Designing a minibinder against the phage tail tube protein GTA-gp10

The starting design is a helical minibinder of 64 residues: SRKFKNSPEFRRARRKFLRFLKRIKNEPGISNDEVFQRLYRELGGNLFFARYFFKEYLRRKRAQ

Its target is the phage tail tube protein GTA-gp10 from Roseobacteraceae: MSARRGAIPFEVDGTTFQMRFSVNAMLAYEDKFGENFVGALREMEDKDVPDFKRLRGLFWAGVGPDQISVEEAGELISDVGFSGAVALITQAAQAAFPEAVADKADDQGNAAAGGKPREKAKAST

Backbone model:
Amino acid sequence: MSARRGAIPFEVDGTTFQMRFSVNAMLAYEDKFGENFVGALREMEDKDVPDFKRLRGLFWAGVGPDQISVEEAGELISDVGFSGAVALITQAAQAAFPEAVADKADDQGNAAAGGKPREKAKAST
Amino acid sequence: SRKFKNSPEFRRARRKFLRFLKRIKNEPGISNDEVFQRLYRELGGNLFFARYFFKEYLRRKRAQ
């Protein structure tokens, strides 16, 4: 059983790591890169090929800024593969920030009420 | 960024945030992760508002 909510385990060369997006991960990401953490997660989910620097930064923050360096995060991404890294981050984000139940219940008729980016979708039109 | 603060959605979220602050005042020892997770749920799973208001919470906490 995971020691913390939302931890996603993975293994590289016999070593077990955990991917978890605590509030401390969010703050560390923003302190290190000066970039909106939520925006970075959205960009990664929205693009077929996310920016590697953002992917590496999110990976670093999720594994633990006290556990590995940003450069070591890049090496771990090479080991798990780009798709593997995206999957780990996506799973960890989903575990840490699950969609609200009411929003999911309304998704079939979600146009007016349910979607979190509804206003953004209208603005981009 | 100032334009999103004028939206009805933001004003509703701000009211929820202010009520949330009053509720957690009576829970000493609550961790920052738990505050964030409760705020996230309070704001209907809106991660942008949760991030925004959580940073405001930290600012107010330091000012005390």

Every structure and every effect on binding here is computed by a predictive model, not measured.

The binder meets the target with its third and fourth helices. On helix 3, Asp33 forms a salt bridge with target Arg20 and a hydrogen bond to the backbone of target Val23. Binder Phe36 rests against target Val23, Met26 and Phe97, while binder Gln37 and Tyr40 hydrogen-bond to the target backbone from Ala96 to Pro98. On helix 4, Leu47, Phe48 and Arg51 gather around target Val38. Binder Arg51 and Lys55 both pair with target Glu30, and binder Phe54 and Leu58 lean on target Val23 and Leu27, respectively. This design is our first lead, and each variant is built on whichever design leads at the time.

1. The predicted interaction of the D33L and G45Q variant loses a great deal of strength against the starting design. The model cannot place it reliably. Leucine can form neither of Asp33's polar links to target Arg20 and Val23, a likely cost. However, binder Gly45, a loop residue that only grazed target Ala100, changes too and may share the blame.

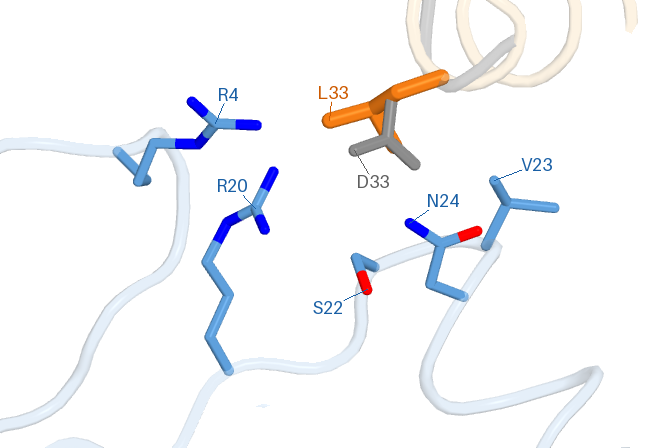
D33L near target Arg20, Ser22 and Val23, with the old side chain gray, the new one orange and target residues blue. Only one of the repeated predictions is pictured each time, with dashes for its possible hydrogen bonds; only those that persist from model to model count as bonds in the text.

2. The F36H and F48R variant is predicted to engage the target far less strongly than the current lead, and its position becomes uncertain. Histidine brings polarity to the greasy patch of target Val23, Met26 and Phe97. Arginine puts a positive charge where Phe48 lay against target Val38 and Arg42. Either mismatch could be responsible.

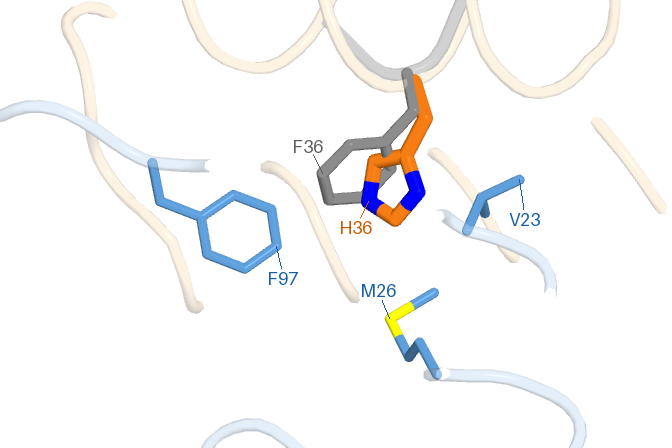
F36H beside target Val23, Met26 and Phe97.

3. In a word, the prediction for K55R is neutral. The binder shifts, but arginine keeps the salt bridge that lysine made with target Glu30, so one positive side chain appears to serve about as well as the other. The current lead stays.

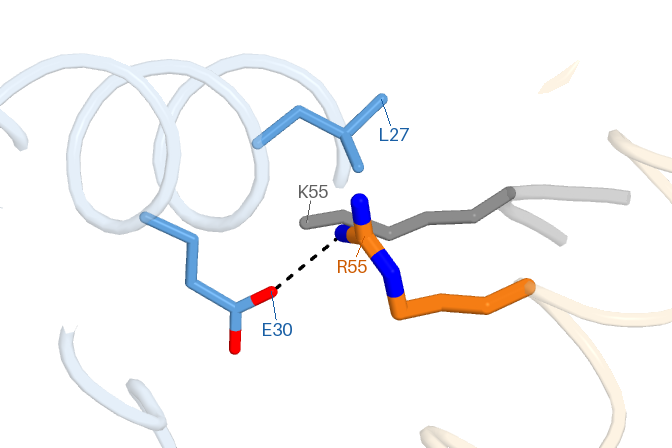
K55R beside target Leu27 and Glu30.

4. With E34T, the modelled interaction loses much of the current lead's strength. No dependable arrangement emerges. Binder Glu34 has no stable contact with the target, so contacts do not explain this. Threonine's branched side chain suits helices poorly and might unsettle helix 3.

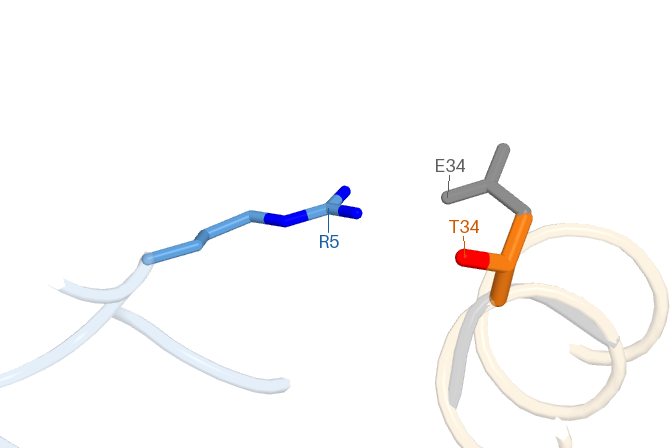
E34T with target Arg5.

5. The E9K and N46G variant is expected to engage the target far more weakly than the current lead. Its placement is unclear, although neither binder Glu9, in helix 2, nor Asn46, in the loop before helix 4, touched the target consistently. Reversing a charge or loosening that loop may act indirectly.

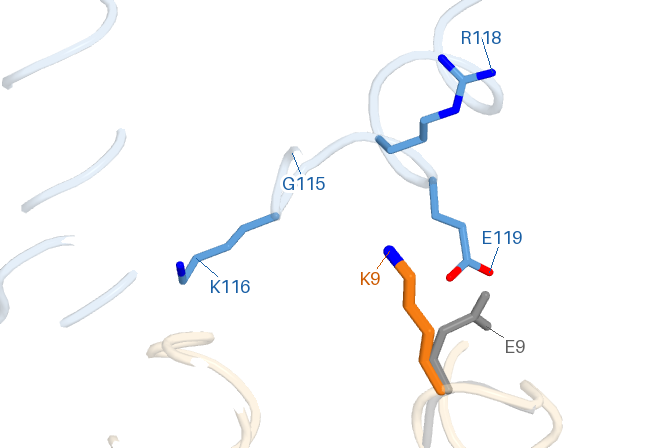
E9K with target Lys116, Arg118 and Glu119.

6. Summed up in a word, the forecast for K55L is better. The salt bridge to target Glu30 disappears, and leucine only brushes target Leu27 and Glu30. The binder shifts, however, and its Phe54 now also meets target Met26, so the gain may come from how the helix settles. This variant becomes the current lead.

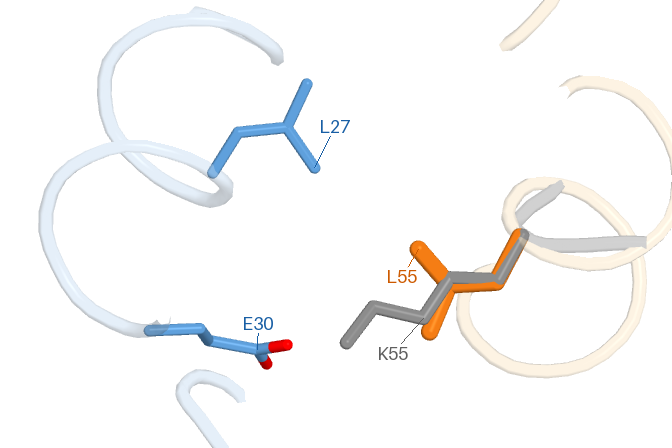
K55L beside target Leu27 and Glu30.

7. The computed interaction of the L47I and R51H variant falls far below that of the current lead, with no trustworthy fit. Binder Leu47 lay against target Val38 and Phe97. Binder Arg51 touched target Met26 and Val38, paired with Glu30 and hydrogen-bonded to Asn36. Histidine, shorter and mostly uncharged, probably cannot do all this, though isoleucine's different shape may also hurt.

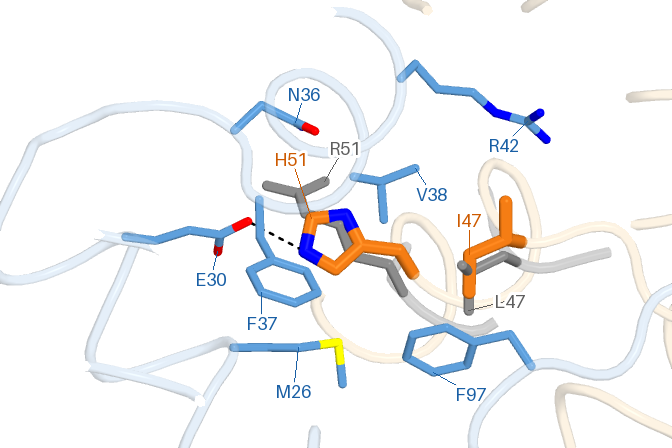
R51H and L47I among target Met26, Glu30, Asn36, Val38 and Phe97.

8. The R51W variant is predicted to engage the target much less strongly than the current lead. The model finds no convincing way to seat it. Tryptophan is bulky and cannot replace arginine's salt bridge to target Glu30, a change this design, with its present neighboring side chains, seems unable to absorb.

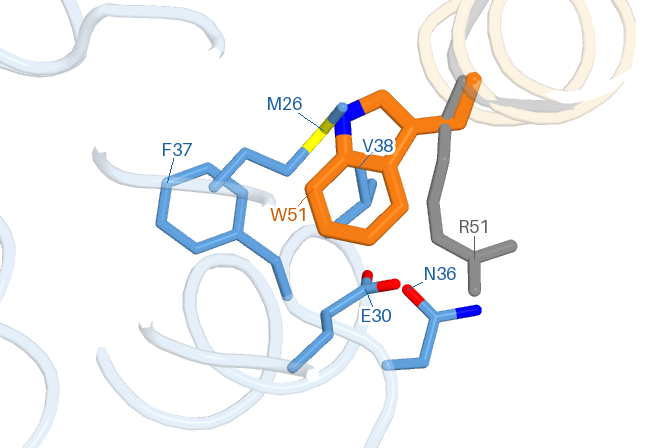
R51W near target Met26, Glu30, Asn36 and Val38.

9. In short, the prediction for D33W with L43N is far worse. Where the binder would sit is unresolved. A large ring replaces the aspartate that paired with target Arg20, a plausible cause. Binder Leu43 had no lasting target contact, but making it polar could disturb the binder's own fold.

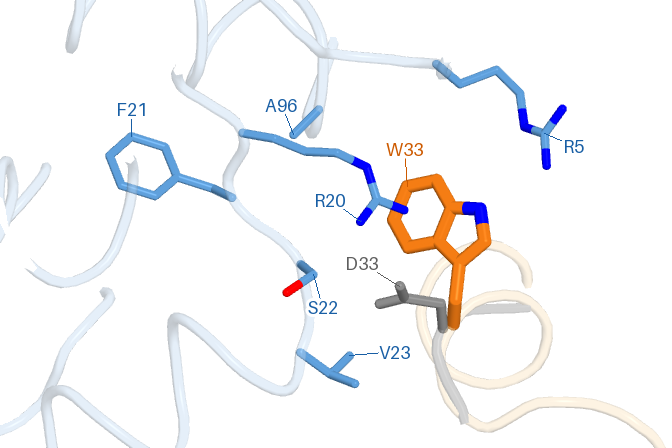
D33W near target Arg20, Ser22 and Val23.

10. The predicted interaction of the F48E and R51W variant gains strength over the current lead. Binder Glu48 still touches target Val38 and now forms a salt bridge with Arg42. Binder Trp51 gives up target Asn36 but spreads across Met26, Leu27, Glu30 and Val38, with a hydrogen bond to Glu30 in place of the salt bridge. The binder moves, and its Phe54 leaves target Met26. Since R51W alone fares badly on the same lead, F48E is what makes the difference, perhaps by holding helix 4 where the ring can fit. A swap's value can thus depend on its neighbors. Both are carried forward.

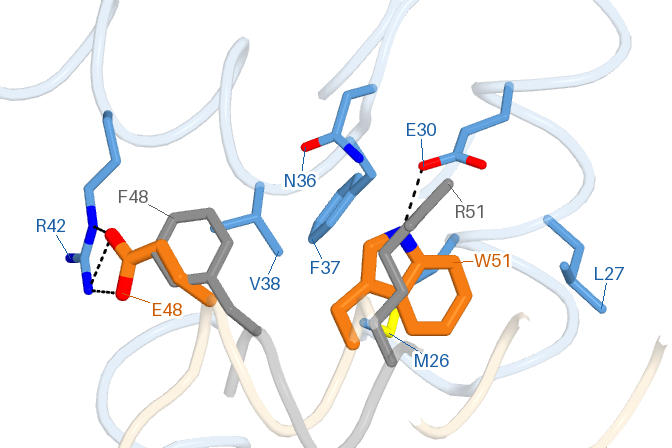
R51W and F48E among target Met26, Leu27, Glu30, Val38 and Arg42.

11. The E48I variant is expected to engage the target less strongly than the current lead. Isoleucine still touches target Arg42 but loses both the salt bridge and the contact with Val38. This supports the idea that charge pairing matters at binder position 48.

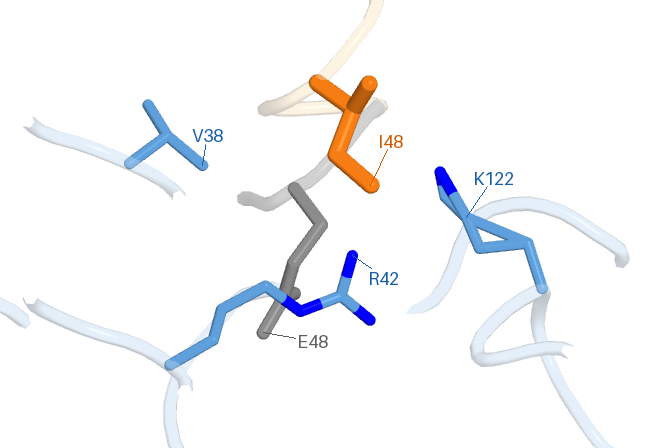
E48I beside target Val38 and Arg42.

12. Put briefly, the computed verdict on R15L with L47M is much worse. Binder position 15, in helix 2, has no regular target contact before or after, and Met47 meets target Val38 and Phe97 as leucine did. The binder shifts, but the contacts leave this large loss unexplained.

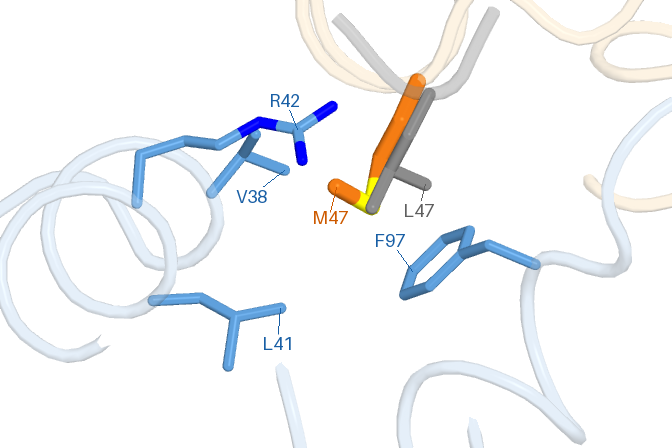
L47M beside target Val38 and Phe97.

13. The modelled interaction of the R12I and L55S variant loses strength against the current lead. Small, polar serine gives up leucine's light touch on target Leu27 and Glu30, and the binder moves. Serine also favors helices less. Binder position 12 holds no steady contact either way, though an indirect effect remains possible.

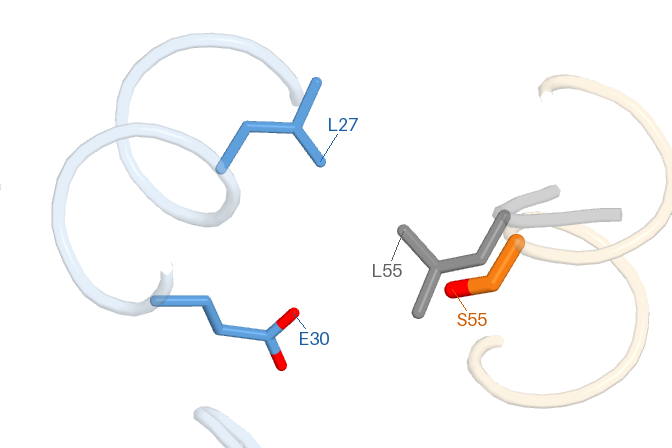
L55S near target Leu27 and Glu30.

14. The R12Q and G45V variant is predicted to engage the target about as strongly as the current lead. The binder shifts, and its Val45 rests against target Glu99, which glycine only skimmed, while position 12 still has no stable partner. The added contact brings no clear net gain, and neither swap is kept.

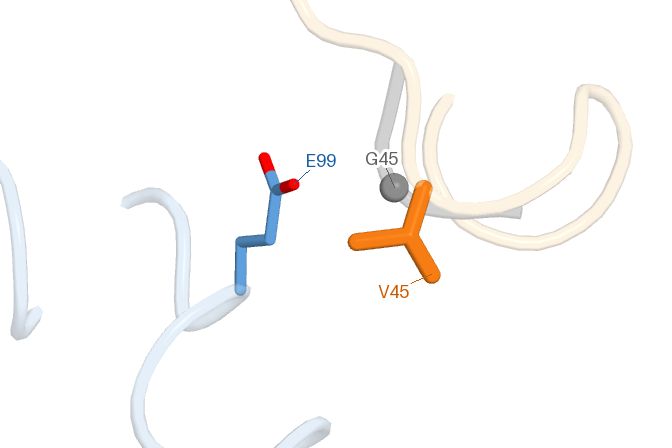
G45V beside target Glu99.

15. In two words, the prediction for F36K is far worse. The binder no longer has a well-defined position. In the current lead, Phe36 lies against target Val23 and Phe97, and burying a charged lysine there is probably costly. This lone swap pins the loss on position 36.

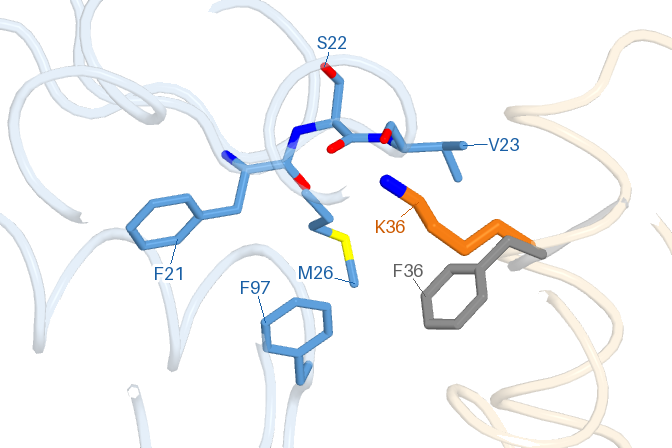
F36K near target Val23, Met26 and Phe97.

16. The computed interaction of the F54M and L55K variant gains strength over the current lead. Binder Met54 keeps phenylalanine's contact with target Val23, and Lys55 restores the salt bridge to target Glu30. The binder shifts, and its Asp33 stops pressing against target Val23 but keeps the backbone hydrogen bond. Removing Lys55 helped earlier, when binder Arg51 also paired with Glu30. With uncharged Trp51 in place, lysine may be worth more, although flexible methionine could equally supply the gain. Both swaps are kept.

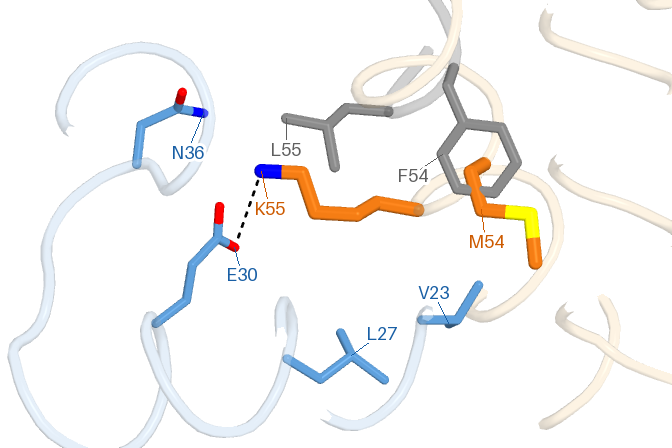
L55K and F54M beside target Val23, Leu27 and Glu30.

Variant 16 is the best design overall and is predicted to bind far better than the start, from which it differs by F48E, R51W and F54M. Its sequence is: SRKFKNSPEFRRARRKFLRFLKRIKNEPGISNDEVFQRLYRELGGNLEFAWYFMKEYLRRKRAQ

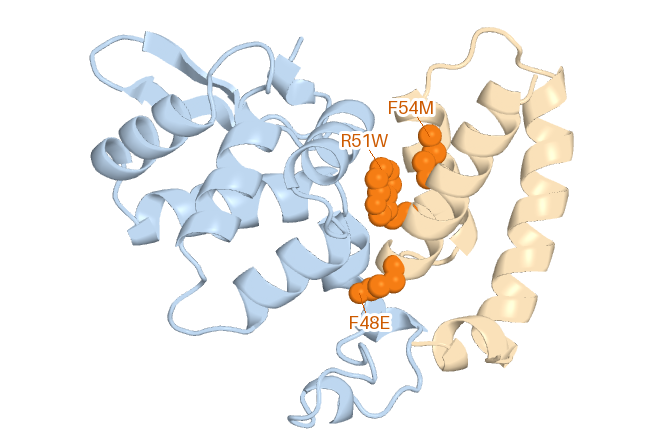
The final complex, with the target pale blue, the binder pale orange and the side chains changed by F48E, R51W and F54M as orange spheres.

Against this target, the predictions favor a hydrophobic center bordered by matched charges. On binder helix 3, they favor aromatic Phe36 against target Val23, Met26 and Phe97, and probably acidic Asp33 facing target Arg20. Binder Gln37 and Tyr40 add hydrogen bonds to the target backbone, though neither is varied here. On helix 4, they favor acidic Glu48 opposite target Arg42 together with Trp51's broad ring over target Met26, Leu27 and Val38. Nonpolar Leu47, Met54 and Leu58 complete that binder face, and in this setting Lys55 suits target Glu30.

The predictions disfavor lysine at binder position 36, isoleucine in place of Glu48, and Trp51 without its Glu48 partner. Variants that replace Asp33 or Leu47 also fare badly, though always alongside another swap. Even binder residues without a steady target contact, such as Glu34, should not be assumed free to change.